# Substitution by substitution: a minibinder on a HAD family phosphatase

Phe191 of the target is the residue to look at first. It sits in a loop, and the binder's Leu41, Leu42, Gln45, Tyr46 and Phe85 all lean on it. Around it lie the target's Leu190 and Phe171, then a more polar patch formed by Glu40, His43, Glu59 and His60. The target is a HAD family phosphatase from Eubacteriales, and the binder is an 89-residue helical minibinder.

No binding has been measured here: structures and outcomes alike are computed, and every effect is a prediction.

Target: MTQNKYVIFDMDGVLFDTEALTIRIWEQIAEEYSIPHVTEVCHLCVGINAVETERIFEEHYGDRLPIHDIRKEVAHRFRHILQTEGPPPKPYADQILPFLKGKGYLLAVASSTVSHIVHQNLTTVGFIQYFDQIIDGDMVQRSKPYPDIFLKACEALRCTPADAYVIEDSFHGIRAAHAAGTTPLMVPDLFQPNEEIRKLCHAVFSDLGEVQTFFKNM

Starting design: SKYFSGDDEGYNLTDRQTRIHFRIFDLYLEDPKLIIHFLRLLKNQYGYESVDEVRPIFDPFIAEYRAAVEAGDEREARRLTRAFFRALQ

Predicted starting complex, target first:
Amino acid sequence: MTQNKYVIFDMDGVLFDTEALTIRIWEQIAEEYSIPHVTEVCHLCVGINAVETERIFEEHYGDRLPIHDIRKEVAHRFRHILQTEGPPPKPYADQILPFLKGKGYLLAVASSTVSHIVHQNLTTVGFIQYFDQIIDGDMVQRSKPYPDIFLKACEALRCTPADAYVIEDSFHGIRAAHAAGTTPLMVPDLFQPNEEIRKLCHAVFSDLGEVQTFFKNM
Amino acid sequence: SKYFSGDDEGYNLTDRQTRIHFRIFDLYLEDPKLIIHFLRLLKNQYGYESVDEVRPIFDPFIAEYRAAVEAGDEREARRLTRAFFRALQ
């Protein structure tokens, strides 16, 4: 009988591309206001808080555009799209989930995002049916790189960490998966792993399609 | 079973990743005030204690990158970018 029939997915950056949604909205507004370089400025703001994001936008645009009011409109459109369409799926997310279920895997999602947003995103996009367990940010005290969220996922799945794969896109996520004793699989977004992170990964992939091939060949 | 361990690199940017970084670097060449924010991002991503540790790696790279772009040498710009991220080990 095979071991390792458990897969834990991070949500943002693995299943969904909320950054692509932000960029899509900015590109629409940039057309309306003739704003240059919005995509590049958005990339500078990945993973930082709203205060720092505001400062970067003000530094680049603030003397020429009402950027504070424009950012409010972006936020309004973002919330509306999440509620009506859901976040855009990452490539192959809609294929790997049913594939793993068809092979008999038990699946969890583990996200630092608050419970109602996790459930809303999974439901609206139509992915919630694939997950046997959902772990959200409300369920843990310490964030990545601490292992708490992945240990909670293993507890909910009723598996030992050694029997679970974790799919992550971030350095802190890989550190957390390793610290939990799970098998880390990385799908990097903007930054390739450095020497430290590569040593922690069982494998590194270009996208979820390559992850699916890995599981298919097992 | 690691895809990018070993000698072809321990590090390979995809074409998509490379083009995104080129767009970011081109922005910095136009608005240098934004460089500090990228250095902070790299510092936090790679676990340095301060941007002062990243600057000696970044400053030579961005100067050579500018020269490559001015020469229209995309192959050199790609090589420099890969070498830069490798040096962030």

In the starting design, helix 1 of the binder places Ile20, Ile24 and Leu27 along target residues His37 to Val41, His43 and Leu190. Its Arg16 and Arg23 form salt bridges with the target's Asp189 and Glu40. Helix 2 covers Phe191, Phe171 and His60. Each candidate below is compared with the baseline, meaning the best design so far.

## Y11F + L41F

Y11F + L41F is predicted to be deleterious, so the baseline stays. In the baseline, loop residue Tyr11 hydrogen-bonds to the backbone of the target's Gln192, and helix 2 residue Leu41 packs on Phe191. The candidate has no reliable modelled placement. Phe11 has no hydroxyl to keep that hydrogen bond, which probably contributes.

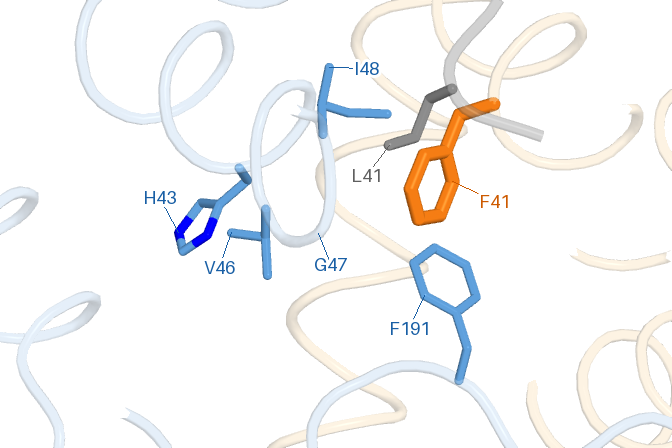
Close-up of L41F with target residues His43, Val46, Gly47, Ile48 and Phe191; the old side chain is gray, the new one orange and the target's residues blue. Here and below, any dashes link polar atoms that lie close in one sampled model; the discussion ignores those that don't recur across predictions.

## Y28W + Q45F

Predicted affinity is lower for Y28W + Q45F, and the baseline is kept. Tyr28, on helix 1, packs on the target's Leu44, while Gln45, on helix 2, lies against Phe171 and Phe191. Phenylalanine might seem a natural partner for two aromatic rings, yet the model cannot place the candidate with confidence. The contacts don't say why.

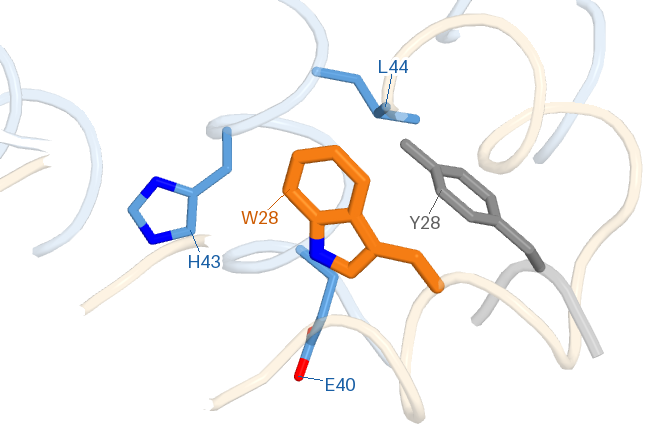
Close-up of Y28W, laid onto the earlier design's pose, with target residues Glu40, His43 and Leu44.

## S1Y + I24Q

S1Y + I24Q underperforms the baseline in silico and is dropped. Ser1, at the binder's loop terminus, has no lasting contact with the target. Ile24, on helix 1, packs on the target's His43. Glutamine replaces that greasy side chain with a polar one, a plausible cost, though the candidate's pose is too uncertain to confirm it.

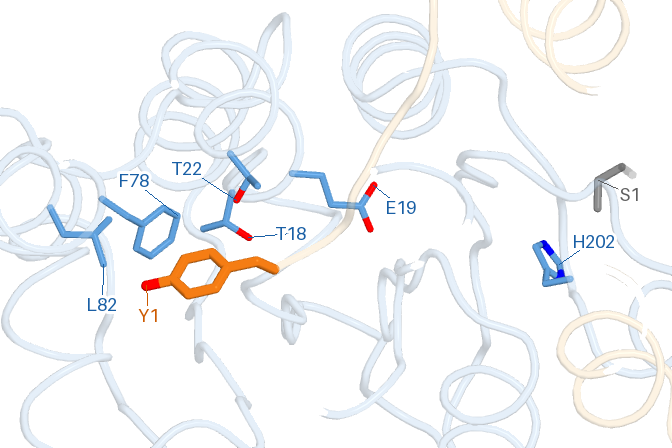
Close-up of S1Y, laid onto the earlier design's pose, with target residues Thr18, Glu19, Thr22, Phe78, Leu82 and His202.

## K2R + R23K

The modelled interface deteriorates with K2R + R23K, so neither substitution is carried forward. Lys2, in the N-terminal loop, has no steady partner in the baseline. Arg23, on helix 1, packs on the target's Thr39 and Glu40 and forms a salt bridge with Glu40. Both substitutions preserve positive charge, so charge alone cannot explain the result, and no trustworthy pose fills the gap.

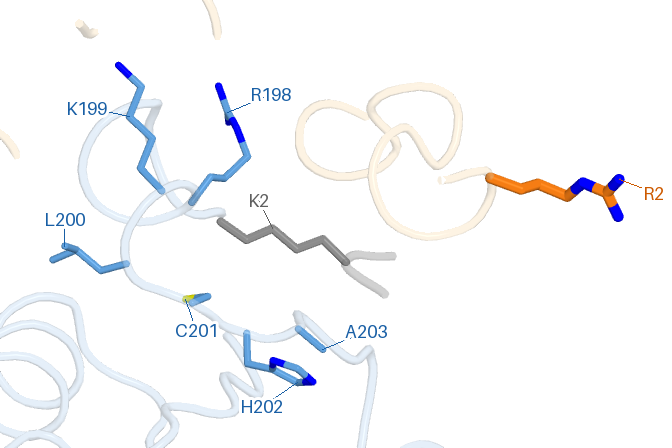
Close-up of K2R, laid onto the earlier design's pose, with target residues Arg198, Lys199, Leu200, Cys201, His202 and Ala203.

## L13I + L41Y

L13I + L41Y is predicted to be deleterious; the baseline is unchanged. Leu13, in a loop, only grazes the target's Leu190 and Gln192. Leu41 packs on Phe191, and tyrosine there is both larger and more polar. Its bulk may be hard to fit, a reading that also suits L41F, but the new contacts are not modelled reliably.

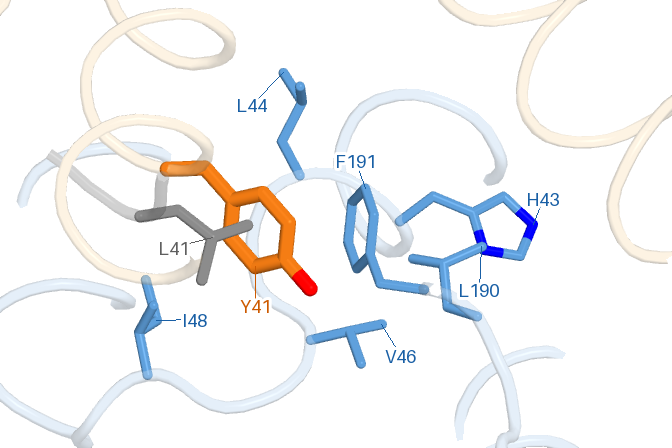
Close-up of L41Y with target residues His43, Leu44, Val46, Ile48, Leu190 and Phe191.

## H21F + K33N

H21F + K33N outperforms the baseline in silico, and both substitutions are carried forward. On helix 1, His21 packs on the target's Leu190; Phe21 keeps that contact and adds Phe191. On helix 2, Lys33 touches Glu59 only marginally, and Asn33 has no steady contact. The binder's Asp31 also loses its hydrogen bond to His60. The extra hydrophobic contact at position 21 is the likelier source of the gain, but the pair is not separated.

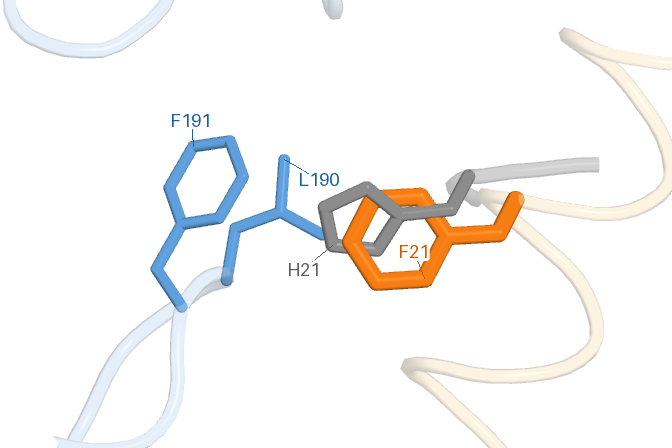
Close-up of H21F with target residues Leu190 and Phe191.

## L42Q + Q45K

Predicted affinity is much lower for L42Q + Q45K, which is rejected. Both positions lie on helix 2: Leu42 lightly touches the target's Phe191, and Gln45 packs on Phe171 and Phe191. The candidate puts an amide and a charge beside those aromatic rings. That added polarity probably hurts, although the model offers no dependable pose.

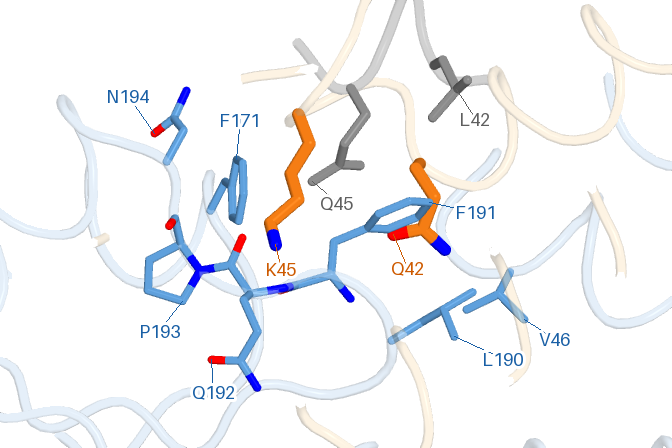
Close-up of Q45K and L42Q, laid onto the earlier design's pose, with target residues Val46, Phe171, Leu190, Phe191, Gln192, Pro193 and Asn194.

## I20Q + I24W

I20Q + I24W is predicted to be strongly deleterious, leaving the baseline in place. Ile20 packs on the target's His43 and Leu190, and Ile24, also on helix 1, now packs on Leu44. Gln20 is polar where the neighboring leucine favors a hydrophobic partner, while Trp24 is much bulkier. Either could be at fault, and the uncertain pose does not decide between them.

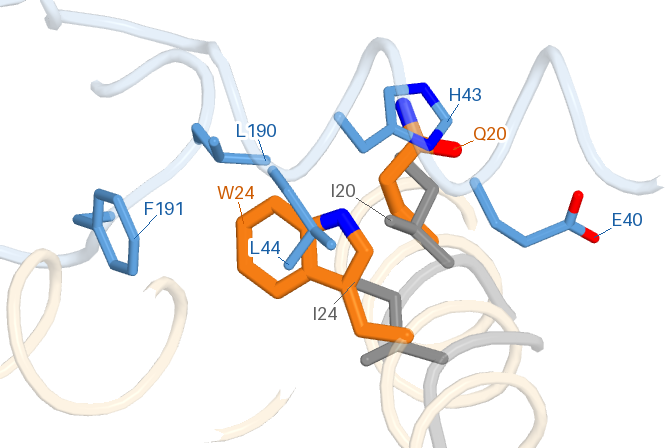
Close-up of I24W and I20Q with target residues Glu40, His43, Leu44, Leu190 and Phe191.

## Y11D + H37V

Y11D + H37V underperforms in silico, and the baseline stands. Here the pose is usable. Asp11 loses the packing that Tyr11 has on the target's Gln192. On helix 2, Val37 still packs on Ile56 but trades Glu59 for His60, while the binder's Arg40 gains a salt bridge with Glu59. That new ion pair evidently does not compensate; the missing tyrosine ring is one likely reason.

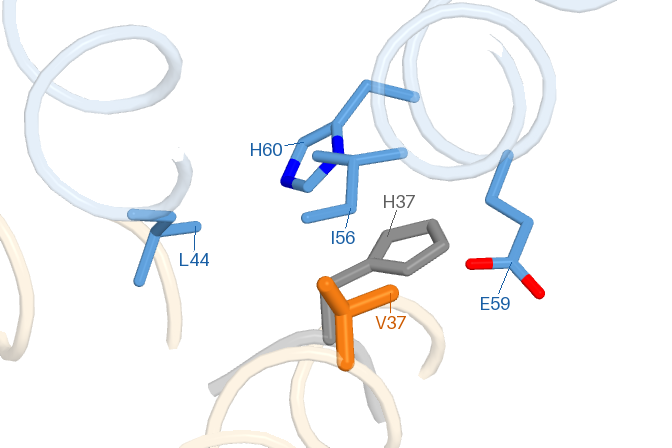
Close-up of H37V with target residues Leu44, Ile56, Glu59 and His60.

## F21H + L34F

The modelled interface deteriorates badly with F21H + L34F, so the baseline keeps Phe21 and Leu34. F21H restores the starting histidine in place of a side chain that packs on the target's Leu190 and Phe191. Leu34, on helix 2, packs on His60, and phenylalanine there is larger. Losing hydrophobic surface at position 21 is a reasonable suspect, but the pose is unreliable and L34F may share the blame.

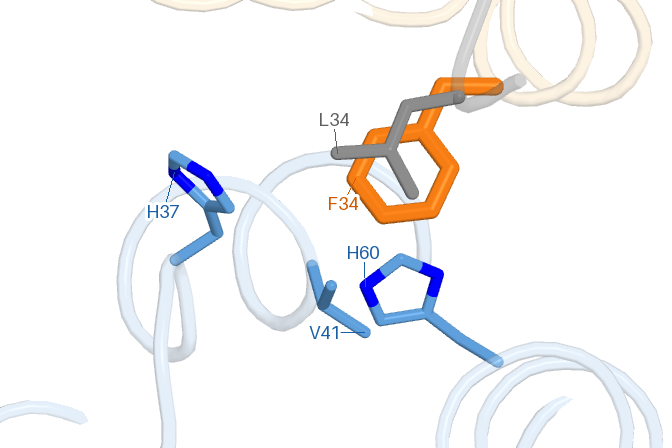
Close-up of L34F with target residues His37, Val41 and His60.

## R16F + E30L

R16F + E30L is predicted to be highly deleterious and goes no further. Arg16, near the start of helix 1, forms a salt bridge with the target's Asp189. Glu30, at the far end of that helix, sits at the edge of His37. Phenylalanine cannot pair with Asp189's charge, which probably accounts for part of the loss; the candidate's own contacts remain unclear.

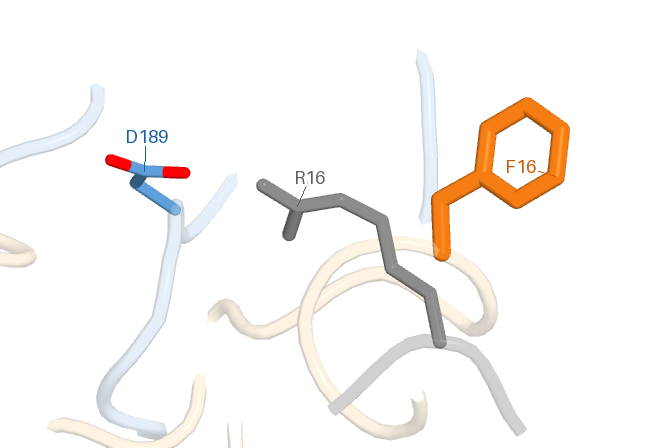
Close-up of R16F, laid onto the earlier design's pose, with target residue Asp189.

## I20M + Q89E

Predicted affinity is far lower for I20M + Q89E, and the baseline is retained. Ile20 packs on the target's His43 and Leu190; methionine is also hydrophobic, so polarity does not explain a loss there. Gln89, at the C-terminal end, packs on Asn194. Glu89 brings a negative charge close to the target's Glu195, which may be unfavorable, but no confident placement tests the idea.

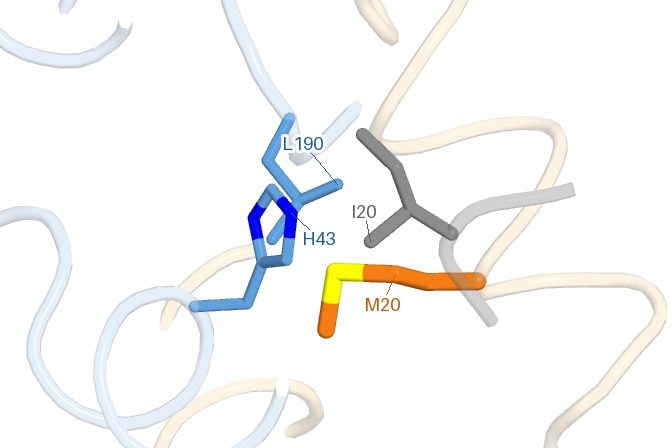
Close-up of I20M, laid onto the earlier design's pose, with target residues His43 and Leu190.

## F4V + I24F

F4V + I24F is predicted to be deleterious, so the baseline does not change. Phe4, in the N-terminal loop, packs on the target's Arg198 and Val204, and valine offers less surface for both. Ile24 packs on Leu44, where phenylalanine is larger. The smaller side chain at position 4 may cost contact, though the model does not settle on a pose that shows it.

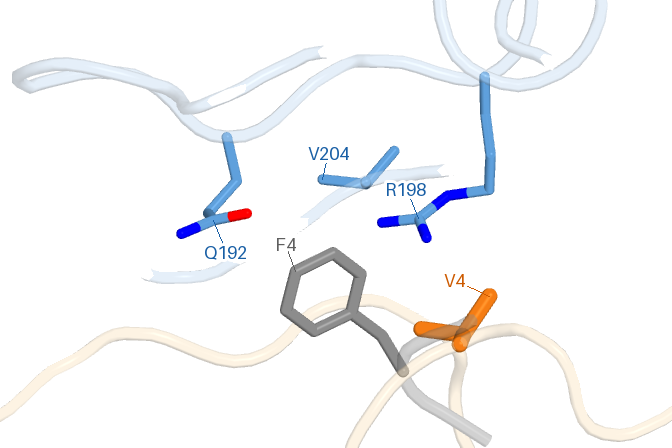
Close-up of F4V, laid onto the earlier design's pose, with target residues Gln192, Arg198 and Val204.

## F21Q + F85K

F21Q + F85K greatly underperforms in silico, and neither substitution is kept. Phe21, on helix 1, packs on the target's Leu190 and Phe191; Phe85, on helix 4, packs on Phe191 too. The candidate replaces both aromatic side chains with polar ones, one of them charged. Phe191 probably loses hydrophobic cover as a result, even if the uncertain pose hides the details.

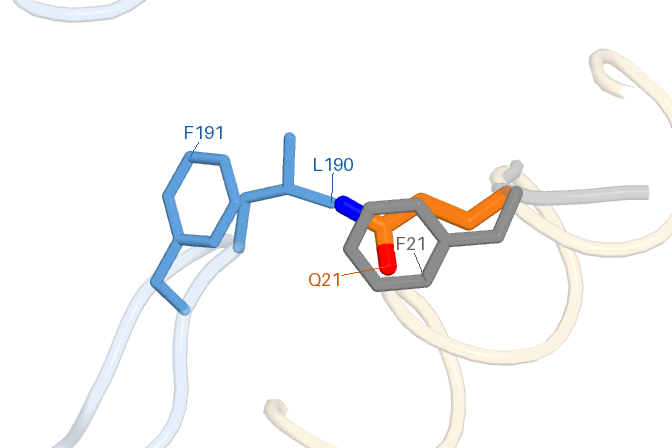
Close-up of F21Q, laid onto the earlier design's pose, with target residues Leu190 and Phe191.

## T18V + F22M

T18V + F22M is predicted to be highly beneficial and becomes the baseline. Neither helix 1 position touches the target before or after the change. Elsewhere, the binder's Lys2 gains a hydrogen bond to the backbone of Arg198 and a backbone-to-backbone one with Val204, and Tyr3 now packs on Pro193. How two substitutions away from the interface lead to this is not explained by the contacts.

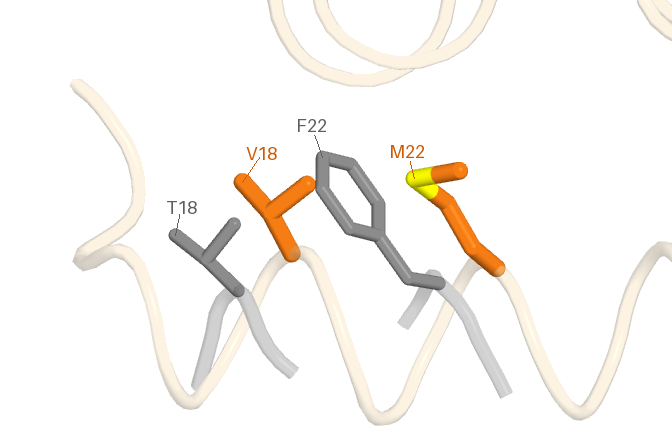
Close-up of T18V and F22M, with no target residue close enough to be drawn.

## Y28L + N33Q

The modelled interface improves greatly with Y28L + N33Q, and both substitutions join the baseline. Position 28 has no steady target contact with either side chain. Gln33, however, packs on the target's Glu59 and hydrogen-bonds to its backbone, where Asn33 reaches nothing; its greater length probably helps. Ile24 also gains packing on Glu40 and Leu27 on Val41, while Arg40 loses a salt bridge with Glu52. The share owed to Y28L is unknown.

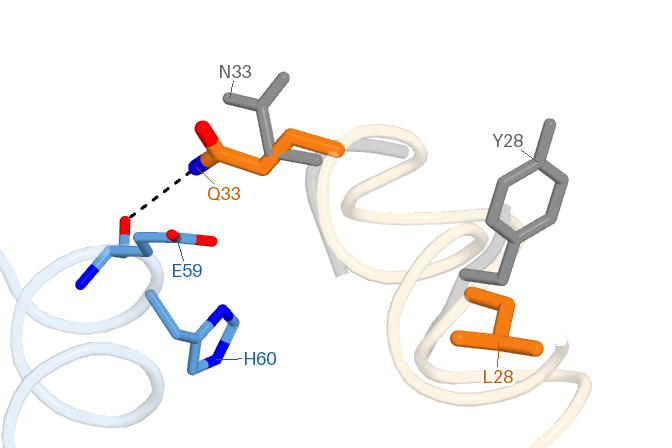
Close-up of N33Q and Y28L with target residues Glu59 and His60.

## R23H + L27H

R23H + L27H is predicted to be severely deleterious, and the baseline holds. On helix 1, Arg23 packs on the target's Glu40, which His23 hardly reaches. Leu27 packs on His37, Glu40 and Val41; His27 gains a hydrogen bond to His37 but loses Val41. Farther off, Tyr3 and Phe4 lose hydrogen bonds to Gln192 and Val204. Reduced hydrophobic contact at position 27 is one likely cause.

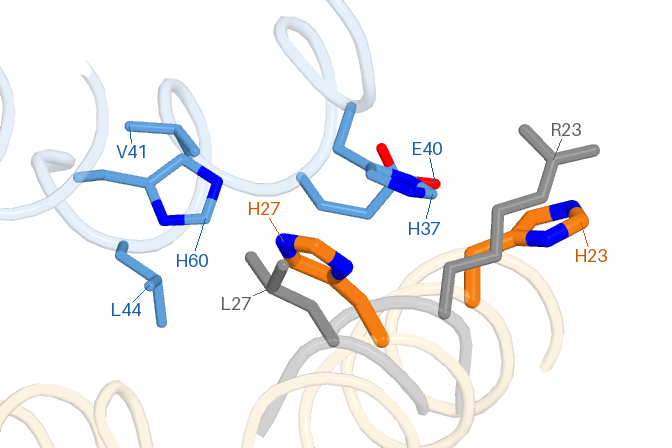
Close-up of L27H and R23H with target residues His37, Glu40, Val41, Leu44 and His60.

## The resulting design

The best design is the one reached with Y28L + N33Q. Relative to the start it carries T18V, H21F, F22M, Y28L and K33Q (by way of asparagine), and its predicted affinity is far higher.

Final design: SKYFSGDDEGYNLTDRQVRIFMRIFDLLLEDPQLIIHFLRLLKNQYGYESVDEVRPIFDPFIAEYRAAVEAGDEREARRLTRAFFRALQ

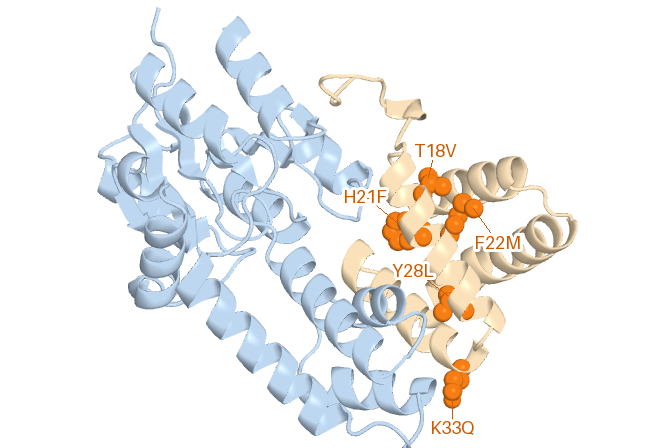
The whole final complex, with the target pale blue, the binder pale orange and the side chains that differ from the start as orange spheres.

## What this target wants from a binder

Every candidate changes two positions at once, so these lessons are what the predictions favor, not isolated effects.

Around Phe191 and Leu190, they favor hydrophobic side chains of the right size: Phe21, Leu41 and Phe85, with Ile20 reaching His43 as well. Candidates with histidine or glutamine at 21, or an aromatic at 41, all fare worse. Gln45 is best left alone, since candidates with either phenylalanine or lysine there lose.

Along target residues His37 to Leu44, Ile24 and Leu27 suit the surface. Glutamine, tryptophan and phenylalanine at 24 all appear in losing pairs, as does histidine at 27. Arg23 faces Glu40, and neither lysine nor histidine replaces it successfully. Arg16 opposite Asp189 also looks worth keeping.

Near Glu59, a neutral side chain long enough to hydrogen-bond, such as Gln33, is favored. In the N-terminal loop, Lys2, Tyr3 and Phe4 hold the strand around Val204, and Tyr11 meets Arg198; an aromatic ring with a hydroxyl seems to serve best at 11.

Avoid placing polar or charged groups against Phe191, and avoid adding bulk at 24 or 41. Positions without target contact, such as 18, 22 and 28, still deserve attention, because the predictions respond to them even when the contacts cannot say why.